Mutating a nanobody against a CRP/FNR family regulator

The target is an anaerobic regulatory protein from Eubacteriales, a CRP/FNR family transcriptional regulator.

Target sequence: MYQKELQKDFQELLPFWKSISSHSQETLINHSEPVTFPPGTAMHAGGEECSGLFLVLEGRVRAYIVTEQGKEITLFRLLSRDICIFSASCIMKNISFDVFVSAETEVKAIRIPAQCYNEITDSELAVAKYTNELLSSRMSDVMWVLEEIVFTSFDKRLAHFLLEEGELEESDVLTITHEQIANHLGSAREVVSRMLRYFANEGFVKAERGSIRLLDKEGLEAI

Starting nanobody, numbered sequentially along the chain: QVQLVESGGGLVQAGGSLRLSCAASGSTANYRAMGWYRQAPGKQRELVAAIRRGGIKKYADSVKGRFTISRDNAKNTVYLQMNSLKPGDTAVYYCNLPLYEGFKRVDYWGQGTQVTVSS

Co-folded model of the target and the binder:
């Protein structure tokens, strides 16, 4: 049975764990489940049934929005020890976003059903305070993305993205496609390709078979 | 309520090294950016180094090649390795955490840690 593993994970990852009653702790353990998502699979589709909260144990999660025309833009990535609340849209009363959540790598997580979480939030002030702090933190992340879109030129945004991807992959050789980059940045594949050719001509990167090699990270930082 | 706790300052001979650390308490969320500023007496507070969640780093020109900023996201802690210290590096060093609270930009600051470089 996975209940002892859940208890260990909840105690480690949820700051409110020791501040709530044993009844509430048992309720969370009994209704939550470990889940695994293959790379590239949807964890939550926007506008659909509430999927619950995901506590990310391993892997990389992408939260993004999609326009009516099918354009995407990434809001943030979630990593180990992060909690995804946007997959629990029914918790966010009077605020409804078409936020999509997908696994970029294999993701191991704990799913907390939204109904269970809501009940605990109603009875435990510590959980309500944590939830408010979590939402405030995600709002801050969204505001940073908005600031970058409004005030940062596309060449700077692409340079920042390439540097960040290198850190996330722990490699100077990026196996991400031009289309995937465009989806992250809310751009078109052709625009990304043209800018990458410019970066290559400047010696910042090199196009390789199915990949992009970072050559001059300091030059990319300076753009 | 975020609190920033700095450590690692002190007195060191020119050419020496120090390592500063700053732990952010409170929220468990990974912060977008954290950084170090410094202020010498009679001078304005200036950026020394900053690091974004994805590892993108920025340094003041005066410290490039000598200082290294790094980040442990699991501990919400940022580090500043200061090598080849010069008397001109003498200042109070402050940890900084910029956030949006709603639509308002708010900067959180630590209490500061003194770094003194003797000749």
């Amino acid at each position: 049975m996975y209940q002892k593993e859940l208890q260990k994970d909840f105690q480690e990852l949820l700051p409110f764990w020791k501040s709530i009653s044993s009844h509430s702790q048992e309720t969370l353990i009994n209704h939550s489940e470990p889940v695994t998502f293959p790379p590239g699979t949807a964890m939550h589709a926007g506008g659909e049934e509430c999927s619950g909260l995901f506590l990310v144990l391993e892997g990389r999660v992408r939260a993004y929005i999609v326009t009516e025309q099918g354009k995407e833009i990434t809001l943030f990535r979630l990593l180990s020890r992060d909690i995804c609340i946007f997959s629990a849209s029914c918790i966010m009363k009077n605020i409804s976003f078409d936020v999509f959540v997908s696994a970029e790598t294999e993701v191991k997580a704990i799913r907390i059903p939204a109904q269970c979480y809501n009940e605990i939030t109603d009875s435990e002030l510590a959980v309500a305070k944590y939830t408010n702090e979590l939402l405030s933190s995600r709002m801050s992340d969204v505001m940073w993305v908005l600031e970058e879109i409004v005030f940062t030129s596309f060449d700077k945004r692409l340079a920042h993205f390439l540097l960040e991807e290198g850190e996330l992959e722990e490699s100077d050789v990026l196996t991400i496609t031009h289309e995937q980059i465009a989806n992250h940045l809310g751009s078109a594949r052709e625009v990304v390709s043209r800018m990458l050719r410019y970066f290559a001509n400047e010696g910042f990167v090199k196009a390789e078979r199915g990949s992009i090699r970072l050559l001059d990270k300091e030059g990319l930082e300076a753009i | 309520q975020v609190q920033l706790v700095e450590s690692g300052g002190g007195l060191v001979q020119a050419g020496g090294s120090l390592r500063l650390s700053c732990a952010a308490s409170g929220s468990t969320a990974n912060y977008r950016a954290m950084g170090w500023y410094r202020q010498a007496p009679g001078k304005q507070r200036e950026l020394v180094a900053a690091i974004r969640r994805g590892g993108i780093k920025k340094y003041a020109d005066s410290v490039k090649g000598r200082f290294t900023i790094s980040r442990d996201n699991a501990k919400n802690t940022v580090y500043l390795q200061m090598n080849s210290l010069k008397p001109g590096d003498t200042a109070v060093y402050y940890c900084n955490l910029p956030l949006y609270e709603g639509f308002k930009r708010v900067d959180y600051w630590g209490q500061g840690t003194q770094v003194t470089v003797s000749s």

All structures and changes in binding described here are computed rather than measured.

What happens when the binder takes A29Q and G54L? A29 in CDR1 only grazes the target's S137 and R138, as G54 in CDR2 does its E164 and E167. Predicted binding is stronger, and both mutations are kept. Q29 rests against target E133, L134 and S137, and L54 against R77, L79, E164 and L168. The added packing probably outweighs a lost salt bridge between binder R53 and target D141.

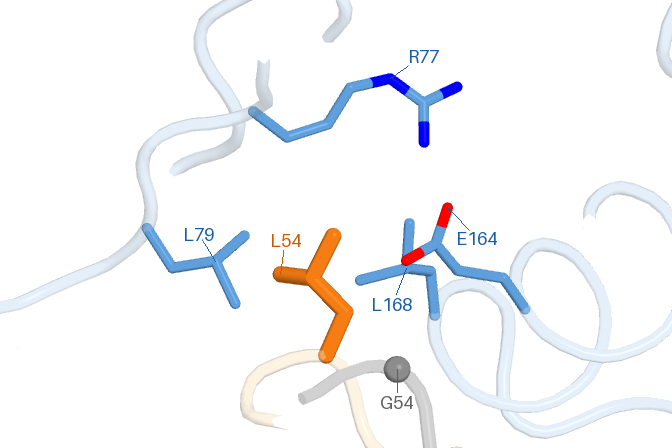
G54L is shown with the old side chain gray, the new one orange and target R77, L79, E164 and L168 blue. Throughout, dashed lines are the polar contacts of just the one model drawn; a bond that most other predictions lack is treated as absent in the text.

How do R53N, P98Y and L99Q fare together? Binder R53 hydrogen-bonds to the target's R77 backbone and forms a salt bridge with its D82. In CDR3, P98 lies against target W144, while L99 brushes S140 and W144. Computed binding goes down sharply from the best design so far. No reliable complex emerges, so the cause remains open.

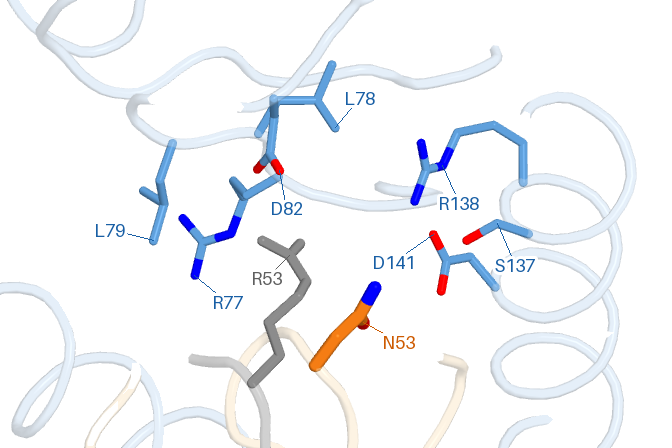
R53N is shown with target R77, D82, R138 and D141.

What does R32I do? R32 in CDR1 leans on the target's W144. The modelled interaction gets weaker. Isoleucine still reaches W144, but binder R105 loses a salt bridge to target E147, suggesting an indirect effect on CDR3.

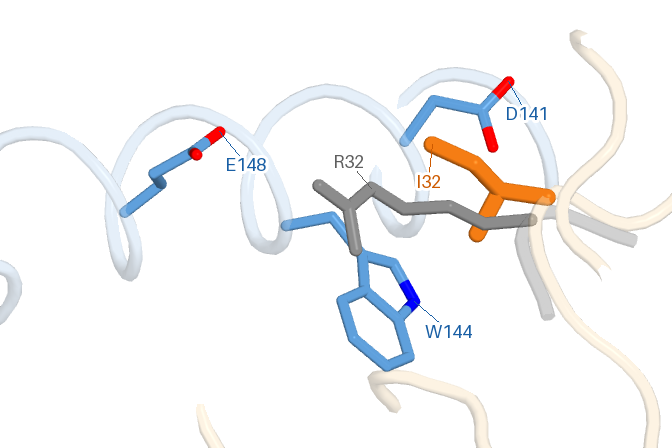
R32I appears beside target D141, W144 and E148.

What comes of G55W, I56V and Y100R? Binder G55 skims target E167, and I56 sits against L163 and E164. Binder Y100 covers target S140, M143 and W144, hydrogen-bonding to E147 and, through its backbone, to S140. Predicted binding is far weaker, with no dependable placement of the nanobody. Crowding at position 55 or losing the ring at 100 could be responsible.

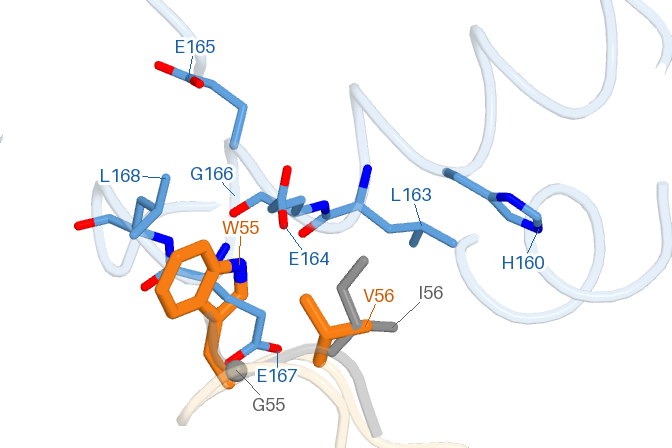
G55W and I56V are laid onto the earlier pose near target L163, E164 and E167.

How does N30S affect the model? Binder N30 hydrogen-bonds to target D82. Computed binding is about the same, and the mutation is set aside. Serine makes only glancing contact with target S137 and R138, so that hydrogen bond appears to contribute little.

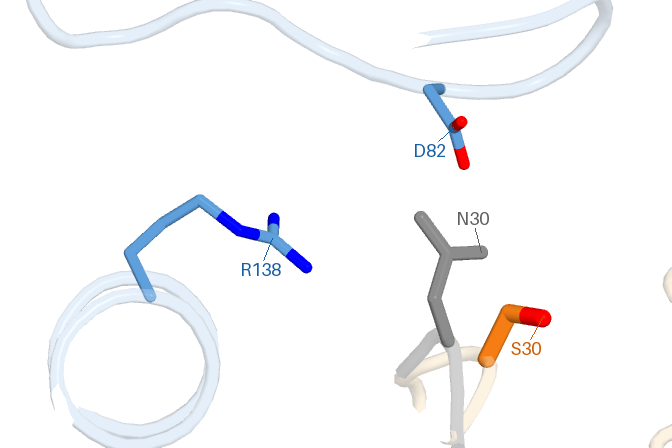
N30S is drawn with target D82 and R138.

And R105N? R105 in CDR3 lies on the target's W144 and pairs with its E147. The mutation is predicted to diminish binding greatly, leaving no convincing bound arrangement. Asparagine is shorter and uncharged, and probably replaces neither contact.

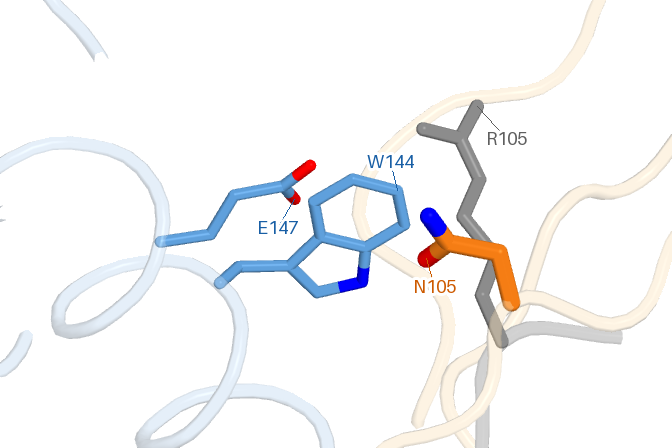
R105N is laid onto the earlier pose beside target W144 and E147.

What if P98A is made alone? Binder P98 presses against target W144. The modelled interaction gets much weaker, and the nanobody cannot be placed with confidence. Proline may both fit the tryptophan and hold CDR3 in shape by restricting its backbone.

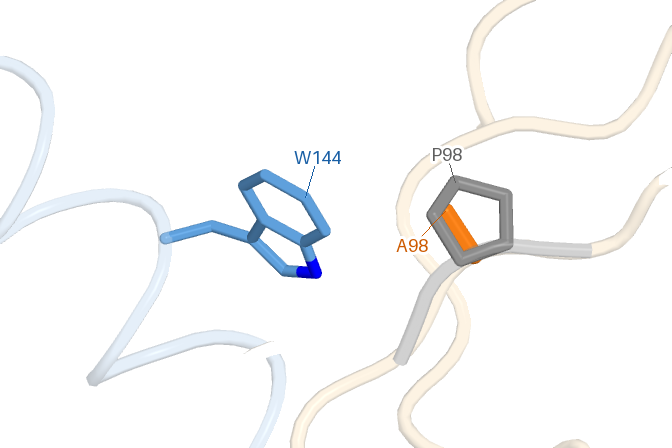
P98A is laid onto the earlier pose next to target W144.

What follows from R52Y, R53E and Y100F? Binder R52 scarcely reaches target H160, R53 bonds with R77 and D82, and Y100 engages S140, M143, W144 and E147. Computed binding goes down steeply, with no trustworthy structure to inspect. Repulsion between the new glutamate and target D82 is plausible, but this trial cannot separate the mutations.

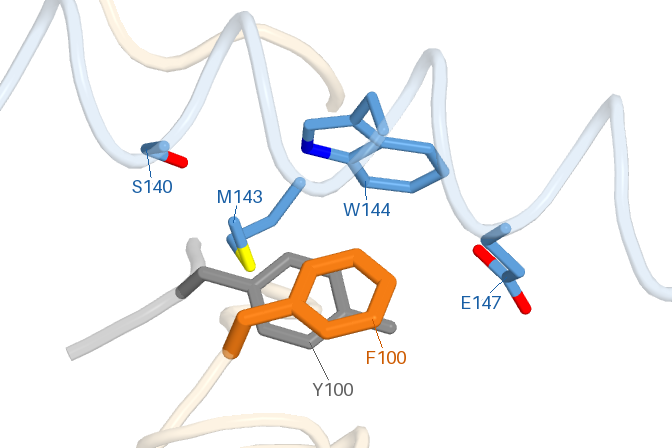
Y100F appears among target S140, M143, W144 and E147.

How about Q29A, R32Y and L54R? Binder Q29 meets target E133, L134 and S137, R32 meets W144, and L54 meets R77, L79, E164 and L168. Predicted binding is weaker. A29 has no lasting contact, Y32 stays on target W144, and R54 retains only L79 and L168. Binder R53 also leaves target R77 and D82 for D141. Reduced packing and this shift may both matter.

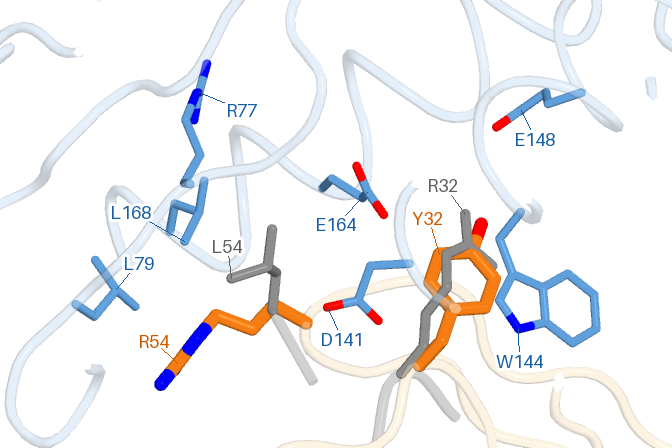
L54R and R32Y are shown with target R77, L79, W144, E164 and L168.

What do N30S, A33P and Y100W do in combination? Binder N30 bonds with target D82, A33 has no consistent partner, and Y100 lies along S140, M143 and W144 while bonding to E147. They are predicted to boost binding, and all three carry forward. W100 keeps the backbone bond and packing, now lying against target E147 too, while S30 and P33 make only faint contact. Binder Y31 gains contacts with target L79, S80 and D82. The larger ring and newly engaged tyrosine may outweigh the contacts lost from binder R32 to target W144 and from L54 to L79, along with the R105 salt bridge.

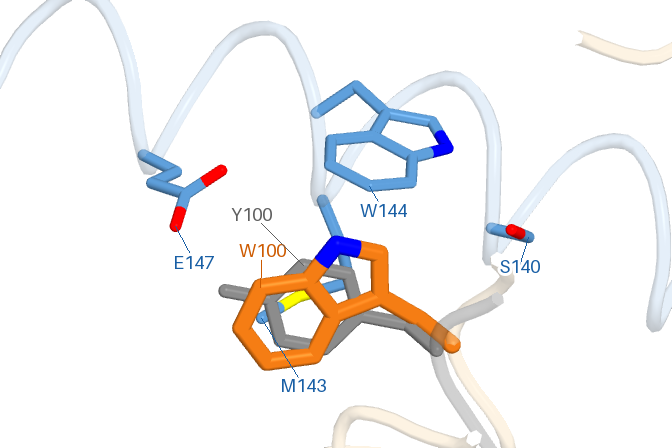
Y100W is drawn with target S140, M143, W144 and E147.

What is the effect of R105I? In the best design so far, binder R105 rests on target W144. Predicted binding is much weaker, and no reliable complex forms in the model. With the salt bridge already absent, arginine's reach and positive charge beside the aromatic ring may be what both isoleucine and asparagine lack.

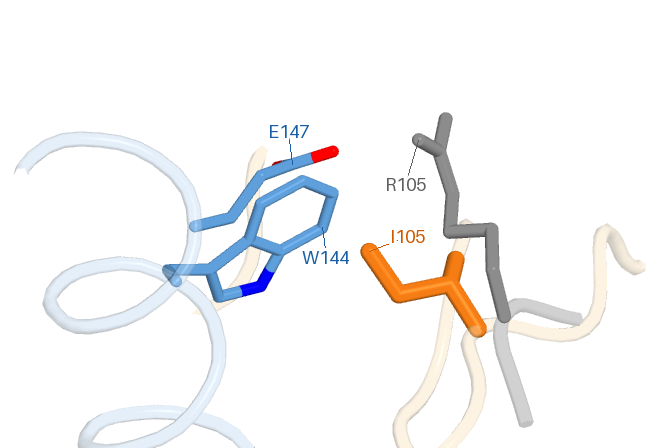
R105I is laid onto the earlier pose near target W144 and E147.

What happens with Y31F? Binder Y31 nestles against the target loop at L79, S80 and D82, hydrogen-bonding to S80. Computed binding goes down a long way. F31 merely brushes target D82, and binder L54 loses contact with target R77. Only a hydroxyl has been removed, so its hydrogen bonding likely holds the ring in place.

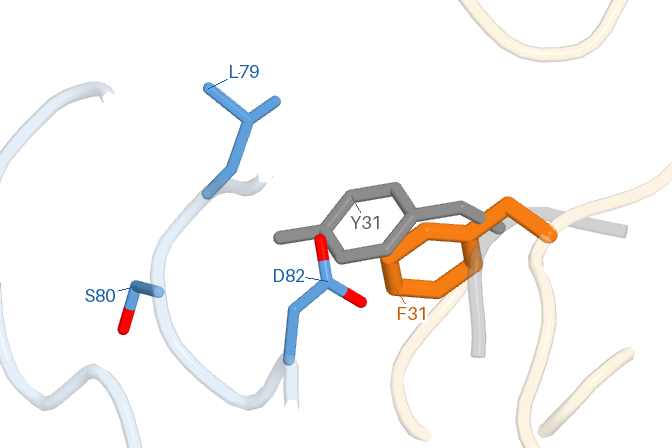
Y31F appears beside target L79, S80 and D82.

Where do Q29D, Y31F and P98W lead? Binder Q29 touches target L134 and S137, Y31 holds the S80 loop, and P98 meets W144. The modelled interaction gets far weaker, with no dependable structure. Y31F was costly alone and may explain much of this, leaving the other mutations' effects uncertain.

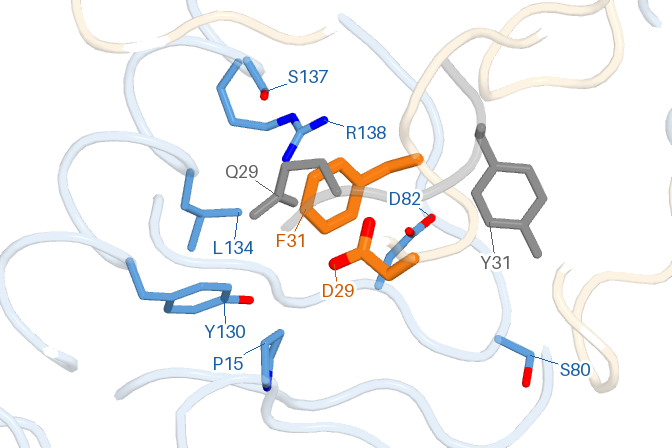
Y31F and Q29D are shown with target S80, D82, L134 and S137.

What about Y31H, G55I and L99D? Binder Y31 bonds to target S80, while G55 hardly reaches E167 and L99 skims S140 and W144. Predicted binding is weaker. H31 touches target L79 and hydrogen-bonds to D82, I55 meets E167, and D99 hydrogen-bonds to S140. However, binder R53 trades target R77 and D82 for E148, and binder T28 loses its bond to E133. The new contacts apparently do not repay those displaced.

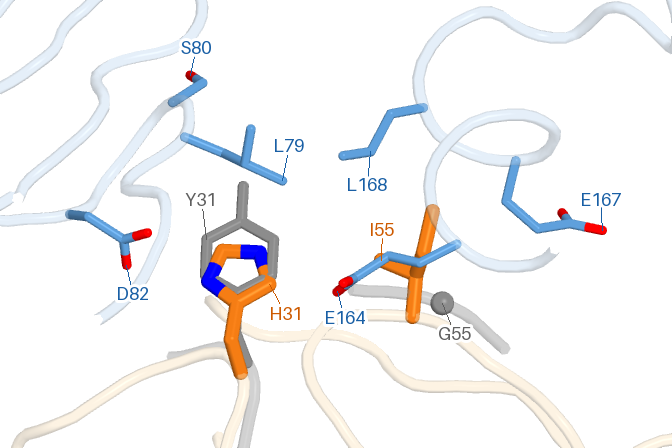
Y31H and G55I are drawn with target L79, S80, D82 and E167.

How does I56L fare? I56 in CDR2 lies against a target helix at L163, E164 and E167. Computed binding goes up, and the mutation is kept. Leucine touches only L163 and E164, so the contacts do not explain the gain, though its different branching may fit more comfortably.

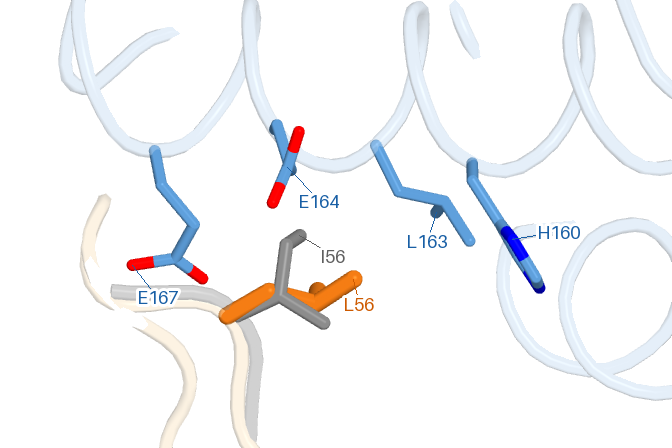
I56L appears with target H160, L163, E164 and E167.

What do S27K and S30D bring? Binder S27 lightly touches target E133, and S30 brushes R81 and D82. The modelled interaction gets weaker. K27 settles against target E133 and D30 grazes D141, but binder T28 loses its packing against target P15 and Y130 and its hydrogen bond to E133. Disturbing that neighbour is a likely cost.

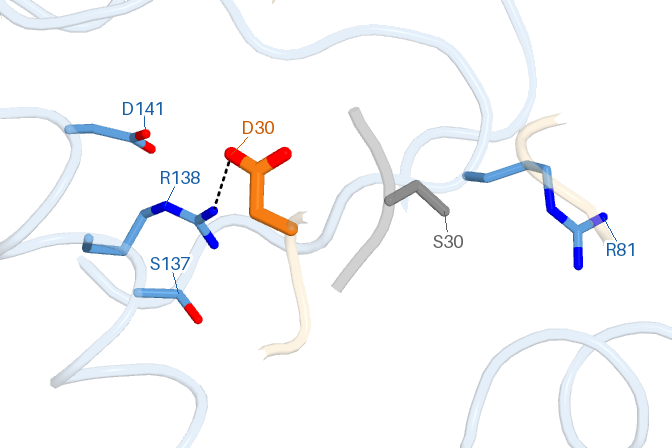
S30D is shown with target R81, S137, R138 and D141.

Which design is best overall? It carries A29Q, N30S, A33P, G54L, I56L and Y100W. Its predicted binding is far stronger than the starting nanobody's, and its interface is modelled with confidence.

Final sequence: QVQLVESGGGLVQAGGSLRLSCAASGSTQSYRPMGWYRQAPGKQRELVAAIRRLGLKKYADSVKGRFTISRDNAKNTVYLQMNSLKPGDTAVYYCNLPLWEGFKRVDYWGQGTQVTVSS

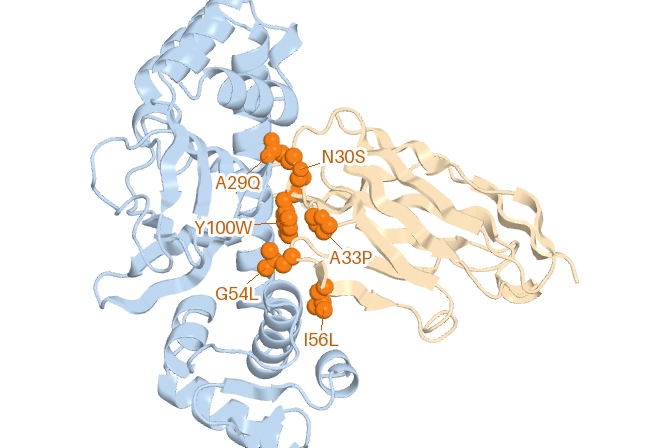
The final complex has the target in pale blue and the binder in pale orange, with side chains that differ from the start as orange spheres.

What does this target want from a binder? Along the target helix bearing S140, M143 and W144, the predictions favor a CDR3 with proline at 98, arginine at 105 and aromatic rings at 100 and 103, although F103 was never varied and W100 arrived with other mutations. The target's stretch from R77 to D82 suits a hydrogen-bonding tyrosine at binder position 31 and a positive arginine at 53. Binder leucines at 54 and 56 cover target L163, E164 and L168, while the polar T28, Q29 and R32 engage the target helix from E133 to R138.

The predictions disfavor removing the binder's Y31 hydroxyl, replacing P98 or shortening R32 or R105. They also argue against combinations that pull binder T28 or R53 from their partners, even when new contacts appear elsewhere.